Scientist: The target is the cyanophage baseplate Pam3 plug gp18 domain-containing protein, possibly one domain of it: MIMQQIPVTQSPHQEQTFEFNGTKIRLTLRFNSVGRFWAMDVFELVNQKQICTGQALACGVPLLVRSTQPYFFFLEDESGAELDPMEISDLGTRCFLYIGEKSS

The starting nanobody, numbered sequentially, is: ELQLVESGGGLVQAGGSLTVSCAASGRTFSRDVLGWSRQAPGKERELVAVIFKRGDTIYADTVKGRFTISRDNAKNTLYLQMNSLKPEDTAMYYCAAARLGRYLPTYWGQGTQVTVSG

The two are predicted to dock like this:
Amino acid sequence: MIMQQIPVTQSPHQEQTFEFNGTKIRLTLRFNSVGRFWAMDVFELVNQKQICTGQALACGVPLLVRSTQPYFFFLEDESGAELDPMEISDLGTRCFLYIGEKSS
Amino acid sequence: ELQLVESGGGLVQAGGSLTVSCAASGRTFSRDVLGWSRQAPGKERELVAVIFKRGDTIYADTVKGRFTISRDNAKNTLYLQMNSLKPEDTAMYYCAAARLGRYLPTYWGQGTQVTVSG
């Protein structure tokens, strides 16, 4: 299984661009303090295509797995309790974000 | 240290069915992402199926609808049910387990051979 860790911080609004298997991706992460959840936006730079907006981060389940894209995201709770990141400080400390291939 | 041992491979006629198993020891894999990969002679290893700890699955397009991955956390065992087998499914099948996190490796079994004739 091929999964690559995406380095993340606790900044409540963060954005990064990276390449995964030849696809240039812009990832935006935002913390919603009212709803107490982290959300992600995924945009493909070369295709100029918004893949998702406001996708809530949940631990232990593959994110965007039902999309047509050849990749998915996965948030791991290192404590093993499978608790979603409900605090700003949970991301990059207890919950770690990965991107993986759906197929070879 | 996690150890994975595949079993259940063998010779089967095209159109037939076979189940391969992967028994884990050393620790439980209930928190792991588990998968099956395969490698045919002269080819690169390819992903066949993945099952996540909450039960979501991913299948390679070449096996979708024919193969079913499942896990039994109580028995610490991973399964791959293979139906409608084709000669191109002939390969060494490998079990894998990954607990994601800093510095944690992926564990691999030694493989079990599946040969589809006809």
């Amino acid at each position: 299984m091929i999964m690559q860790q995406i380095p993340v911080t606790q900044s409540p609004h963060q954005e990064q661009t990276f390449e995964f298997n030849g696809t240039k991706i812009r990832l935006t992460l935002r913390f919603n303090s009212v709803g107490r959840f982290w959300a992600m936006d995924v945009f493909e730079l070369v295709n100029q295509k918004q893949i998702c907006t406001g996708q809530a981060l949940a631990c232990g389940v593959p994110l965007l797995v039902r999309s047509t894209q050849p990749y998915f995201f996965f948030l791991e709770d290192e404590s093993g309790a499978e608790l979603d990141p409900m605090e700003i400080s949970d991301l990059g400390t207890r919950c770690f974000l990965y991107i993986g291939e759906k197929s070879s | 240290e996690l150890q994975l041992v595949e079993s259940g491979g063998g010779l089967v006629q095209a159109g037939g069915s076979l189940t391969v198993s992967c028994a884990a020891s050393g620790r439980t894999f209930s928190r792991d992402v588990l998968g099956w990969s395969r490698q045919a002679p002269g080819k690169e290893r390819e992903l066949v199926a993945v099952i996540f700890k909450r039960g979501d699955t991913i299948y390679a397009d070449t096996v979708k609808g024919r193969f079913t991955i499942s896990r039994d956390n109580a028995k610490n065992t991973l399964y791959l049910q293979m139906n409608s087998l084709k000669p191109e499914d002939t390969a060494m099948y490998y079990c894998a387990a990954a607990r994601l996190g800093r510095y944690l490796p992926t564990y691999w079994g030694q493989g079990t051979q599946v040969t589809v004739s006809g």

Colleague: All structures and binding changes here are computed from predicted interfaces, not measured.

Scientist: What happens with leucine in place of the binder's Ile58 in CDR2 and lysine in place of Leu100 in CDR3?

Colleague: Computed binding goes down, and no reliable pose emerges. Leu100 lies against the target's Met3, Phe74, Glu76 and Tyr98, a largely hydrophobic patch that probably disfavors lysine's charge. The starting design remains our template.

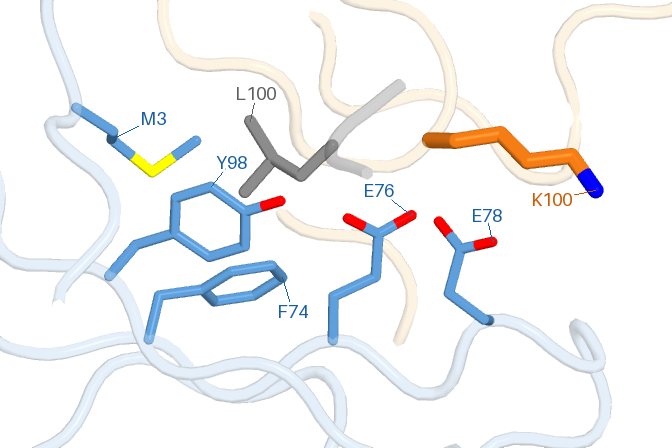
Lysine (orange) in place of Leu100 (gray), with target Met3, Phe74 and Tyr98 (blue). Only one of the repeated predictions is pictured each time, with dashes for its possible hydrogen bonds; the discussion ignores those that don't recur across predictions.

Scientist: And threonine in place of Val33, lysine in place of Arg54 and isoleucine in place of Gly101, one per CDR?

Colleague: This candidate is expected to be a stronger binder and becomes the template. In a shifted pose, Ile101 takes over target Met3 and Phe74 from Leu100. Lys54 preserves a hydrogen bond to target Cys59's backbone, while Thr33 loses valine's packing. No single mutation can be credited.

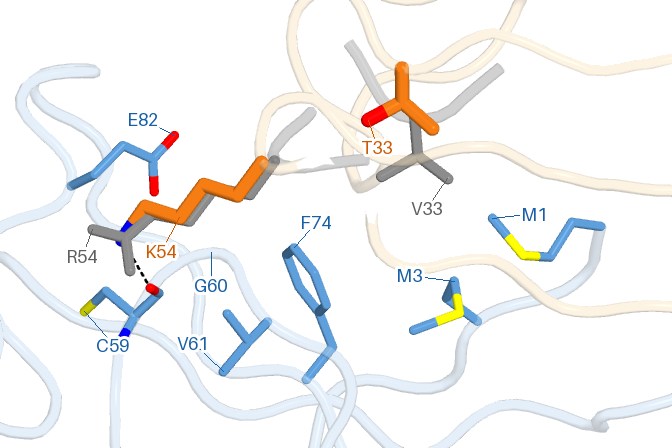
Lysine in place of Arg54 and threonine in place of Val33, with target Met1, Cys59 and Glu82.

Scientist: What about lysine in place of Phe52, asparagine in place of Tyr59 and glutamate in place of Leu100?

Colleague: They are predicted to be severely damaging, leaving the pose uncertain. Phe52 in CDR2 nestles against target Pro62, Phe72 and Phe74, likely poor company for a charge. Glu100 might also repel target Glu76.

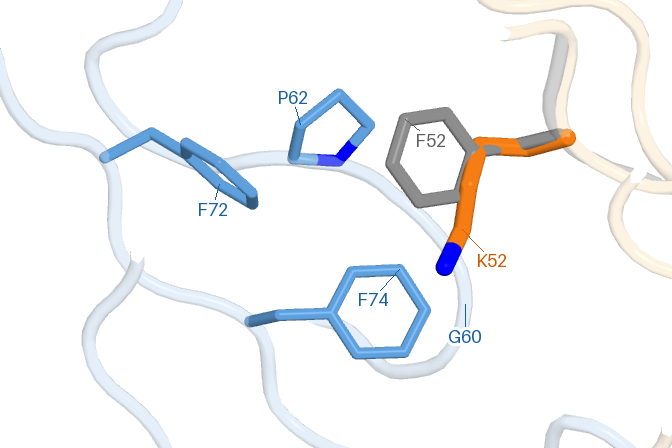
Lysine in place of Phe52, with target Pro62, Phe72 and Phe74.

Scientist: How does leucine in place of Ile58 fare alone?

Colleague: It is predicted to be advantageous and is kept. Leucine retains target Phe72 and Lys102 but loses Val65, so contacts don't explain the gain. This points to Lys100 as the first candidate's problem, although the template differs.

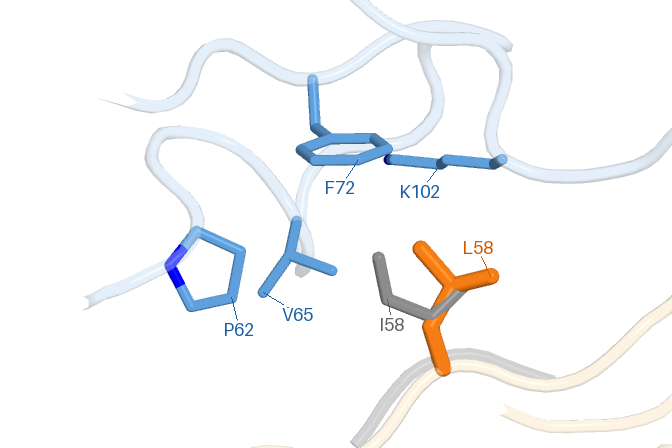
Leucine in place of Ile58, with target Val65, Phe72 and Lys102.

Scientist: And histidine in place of both Phe52 and Leu58?

Colleague: Computed binding drops sharply, with no dependable pose. Both original residues touch target Phe72, and the more polar histidines probably cover that hydrophobic surface poorly.

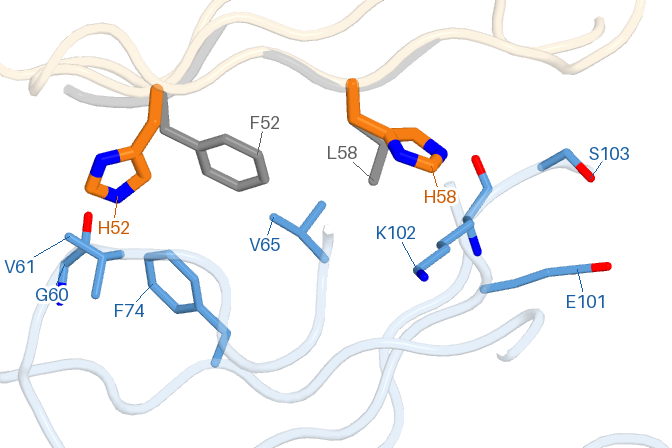
Histidines in place of Phe52 and Leu58, with target Val65, Phe74 and Lys102.

Scientist: In CDR3, what about glycine in place of Ile101 and aspartate in place of Pro105?

Colleague: Computed binding goes up, and both carry forward. The pose shifts: Gly101's backbone hydrogen-bonds to target Gln5 and Tyr98, and binder Lys53 gains a salt bridge to target Glu76. Asp105 has no consistent contact, so any contribution may come through loop shape.

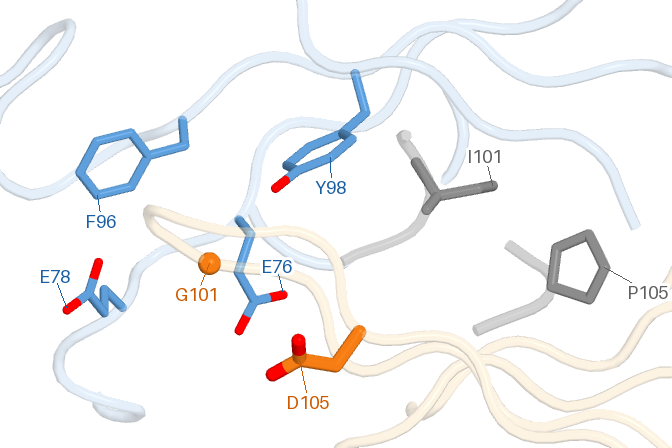
Glycine in place of Ile101 and aspartate in place of Pro105, with target Glu76 and Tyr98.

Scientist: Suppose CDR2 has leucine in place of Val50, tyrosine in place of Phe52 and histidine in place of Leu58?

Colleague: That is expected to be a much weaker binder, and its placement is unresolved. Leu50 might crowd target Met1, while the other two bring polar groups to the nonpolar patch around target Phe72.

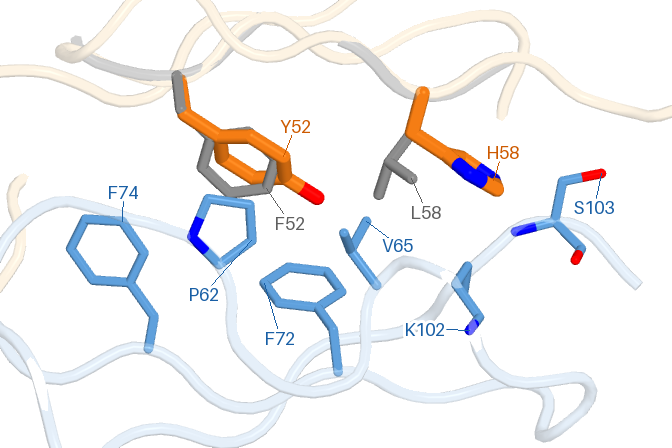
Tyrosine in place of Phe52 and histidine in place of Leu58, with target Val65, Phe72 and Phe74.

Scientist: And arginine in place of Lys54 with tyrosine in place of Asp56?

Colleague: The pair is predicted to be tolerated, leaving the template unchanged. Tyr56 touches target Val61 as well as Pro62, but the extra packing brings no evident benefit.

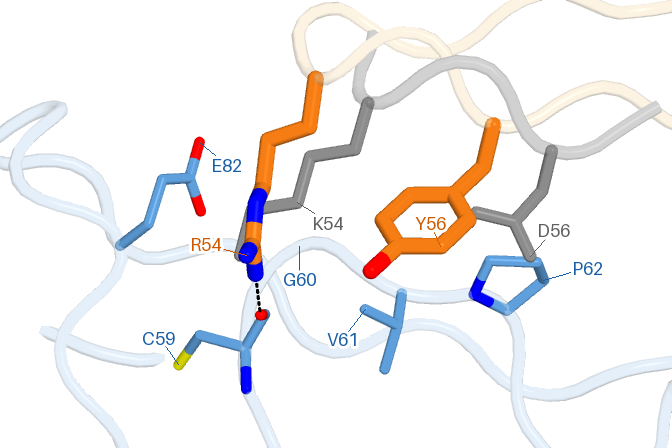
Arginine in place of Lys54 and tyrosine in place of Asp56, with target Cys59, Val61 and Pro62.

Scientist: What about just arginine in place of Lys54?

Colleague: Computed binding holds steady, so lysine stays. Either long, positive side chain hydrogen-bonds to target Cys59's backbone and rests against Gly60 and Glu82.

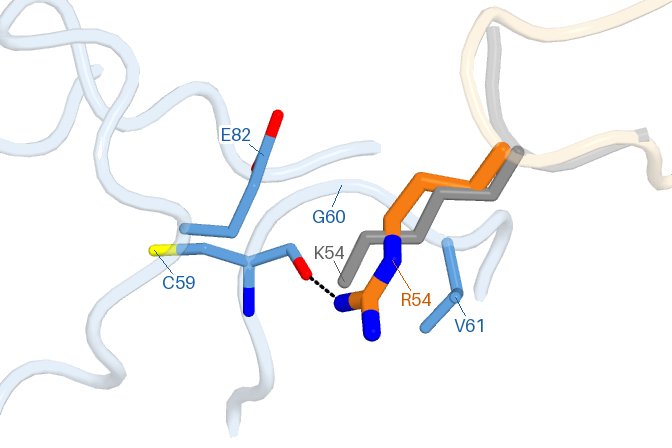
Arginine in place of Lys54, with target Cys59, Gly60 and Glu82.

Scientist: Tryptophan in place of Thr33 and histidine in place of Leu100?

Colleague: Together they are predicted to be very damaging, and no clear pose emerges. Thr33 only grazes target Met1, but tryptophan may not fit there. Histidine may also spoil Leu100's packing, which in this template again includes target Met3, Phe74 and Tyr98.

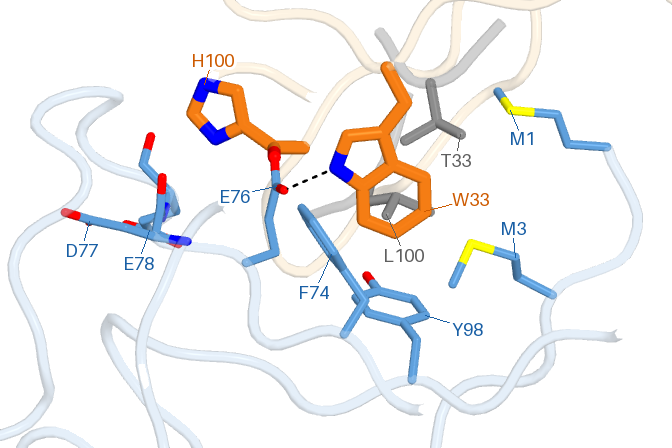
Histidine in place of Leu100 and tryptophan in place of Thr33, with target Met1, Phe74 and Tyr98.

Scientist: How about glutamine in place of Gly35 in CDR1 and glycine in place of Arg102 in CDR3?

Colleague: Computed binding falls steeply, without a trustworthy pose. Arg102's side chain hydrogen-bonds to target Thr93's backbone and lies against Phe96. Glycine can do neither, though glutamine's bulk near target Met1 may also matter.

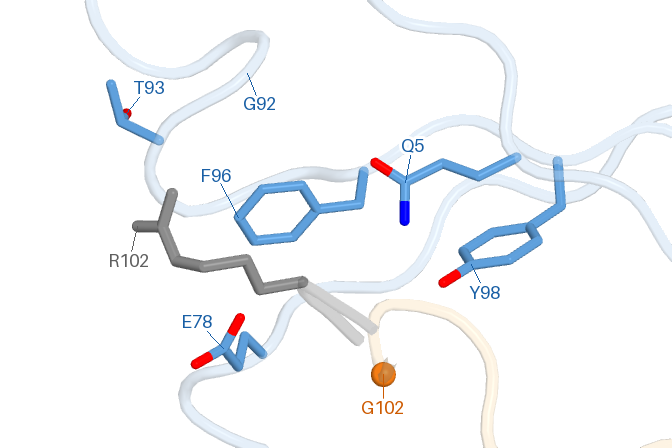
Glycine in place of Arg102, with target Glu78, Thr93 and Phe96.

Scientist: And isoleucine in place of Ala96, at the base of CDR3?

Colleague: It is predicted to be tolerated, but isn't kept. Packing on target Met1 increases while binder Gly101 loses its bond to target Gln5, and these may offset each other.

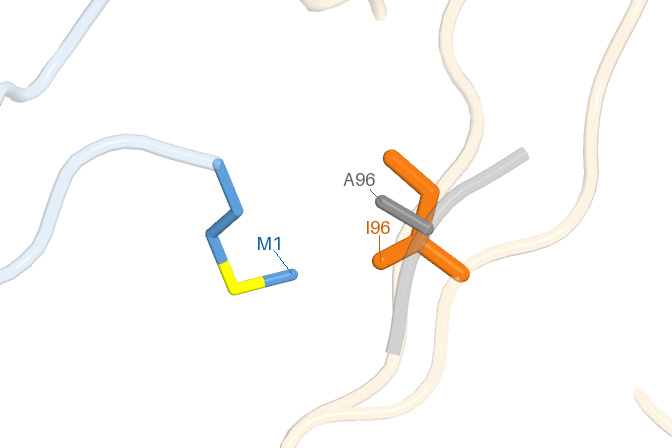
Isoleucine in place of Ala96, with target Met1.

Scientist: What about isoleucine in place of both Thr33 and Gly101, plus aspartate in place of Tyr103?

Colleague: A far weaker binder is expected. Both isoleucines reach target Phe74, but the pose moves, and binder positions 101 and 103 lose their backbone bonds to target Tyr98. Ile101 appears in an earlier improvement, so its effect probably depends on its neighbors.

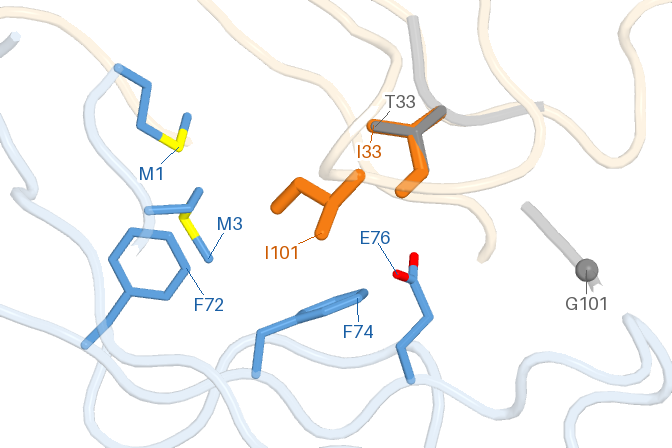
Isoleucines in place of Gly101 and Thr33, with target Met3, Phe74 and Glu76.

Scientist: Tyrosine in place of Leu34 and leucine in place of Arg102?

Colleague: Computed binding goes down heavily, and the pose is undetermined. Leucine cannot supply arginine's side-chain bond to target Thr93. Leu34 only brushes target Met1, so tyrosine might instead disturb CDR1's own packing.

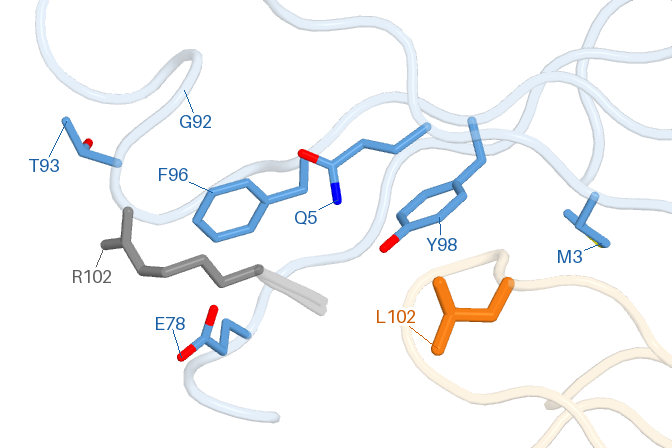
Leucine in place of Arg102, with target Thr93 and Phe96.

Scientist: And isoleucine in place of both Lys54 and Gly101, with phenylalanine in place of Ala98?

Colleague: This combination is predicted to be highly damaging, with no settled pose. Ile54's side chain cannot hydrogen-bond to target Cys59, and two bulkier residues may distort CDR3.

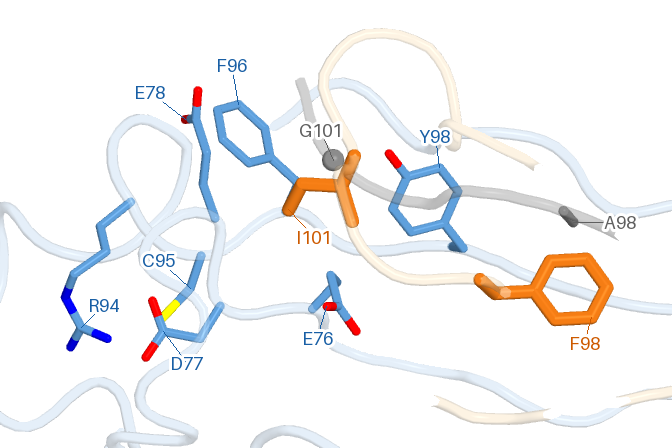
Isoleucine in place of Gly101 and phenylalanine in place of Ala98, with target Glu76, Phe96 and Tyr98.

Scientist: What of arginine in place of Lys54, methionine in place of Leu58 and threonine in place of Tyr103?

Colleague: Computed binding hardly moves, and the template stands. Arg54 matches lysine's contacts, and hydrophobic Met58 covers target Val65, Phe72 and Lys102. Thr103 keeps the backbone bond to target Tyr98, suggesting the binder's ring there is dispensable.

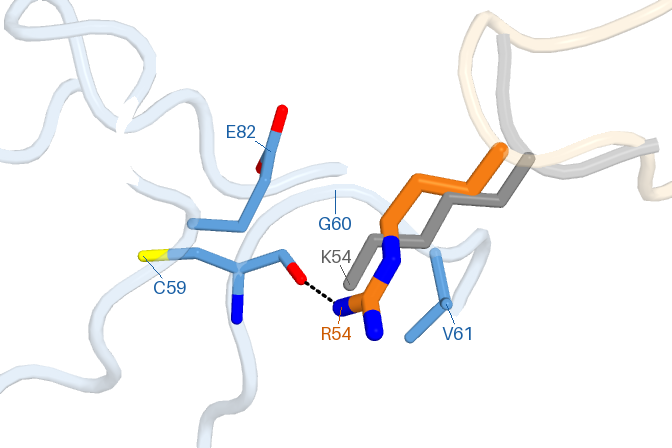
Arginine in place of Lys54, with target Cys59, Gly60 and Glu82.

Scientist: Threonine in place of Leu58, aspartate in place of Leu100 and alanine in place of Gly101?

Colleague: The candidate is expected to bind much more weakly and cannot be placed reliably. Aspartate would put negative charge beside target Glu76 and its hydrophobic neighbors. Threonine offers target Phe72 less nonpolar surface, and alanine may hinder the backbone bonds glycine makes.

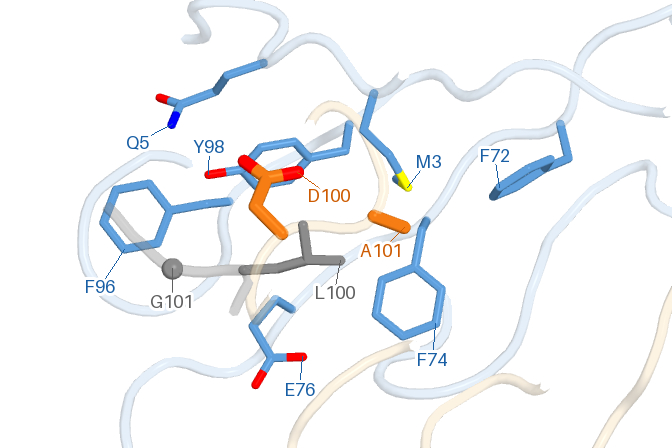
Aspartate in place of Leu100 and alanine in place of Gly101, with target Phe74, Glu76 and Tyr98.

Scientist: How about tyrosine in place of Asp56, isoleucine in place of Leu58 and tryptophan in place of Ala96?

Colleague: Computed binding rises, making this the template. Trp96 and framework Trp108 meet target Ile2, while framework Leu47 trades target Met1 for Glu101 and Lys102. Tyr56 adds target Val61 and Ile58 adds Pro62 and Lys102, although Lys54 loses its hydrogen bond. Earlier candidates show no advantage for Tyr56 or Ile58, hinting at Trp96, but nothing isolates it.

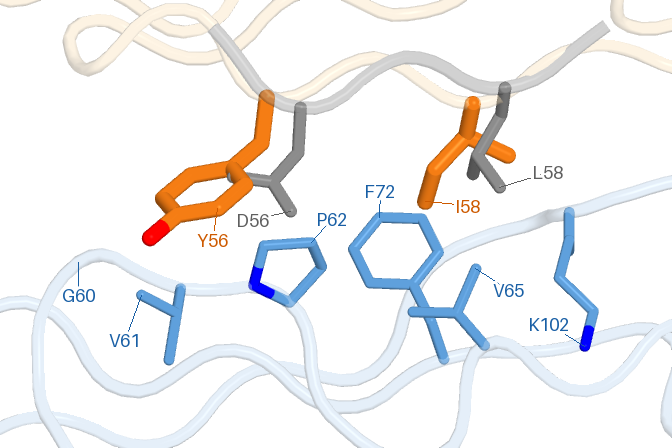
Isoleucine in place of Leu58 and tyrosine in place of Asp56, with target Val61, Pro62 and Phe72.

Scientist: And tryptophan in place of both Phe52 and Thr106, with threonine in place of Lys53?

Colleague: Those mutations are predicted to be strongly damaging, giving no convincing pose. Threonine cannot form the salt bridge to target Glu76, and the tryptophans may crowd target Phe72, Phe74 or Ile2.

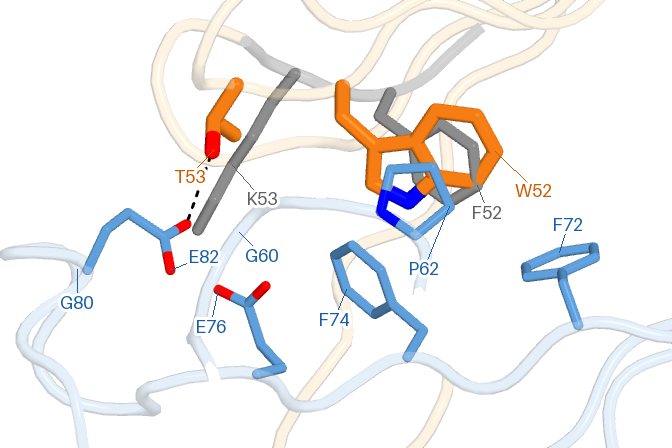
Tryptophan in place of Phe52 and threonine in place of Lys53, with target Phe72, Phe74 and Glu76.

Scientist: Which candidate is best overall?

Colleague: The one carrying Thr33, Lys54, Tyr56, Trp96 and Asp105, with Ile58 and Gly101 restored. It has a confidently modelled interface and is expected to be a far stronger binder than the start: ELQLVESGGGLVQAGGSLTVSCAASGRTFSRDTLGWSRQAPGKERELVAVIFKKGYTIYADTVKGRFTISRDNAKNTLYLQMNSLKPEDTAMYYCWAARLGRYLDTYWGQGTQVTVSG

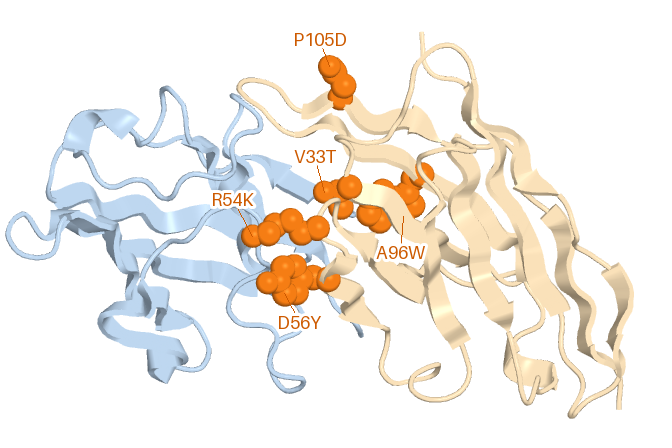
The final complex, with the target pale blue, the binder pale orange and side chains that differ from the start as orange spheres.

Scientist: So what does this target want from a binder?

Colleague: The predictions favor hydrophobic cover around target Phe72 and Phe74, with phenylalanine at binder position 52, leucine at 100, and isoleucine, leucine or methionine at 58. Around that core, they favor Lys53 opposite target Glu76, lysine or arginine at 54, and Gly101 and Arg102 supplying hydrogen bonds from CDR3. Aromatic residues at 56 and 96 extend the packing in the best candidate.

They argue against charged or polar residues in the core and against replacing Arg102, although these warnings all come from combined mutations. Extra contact alone does not guarantee better computed binding.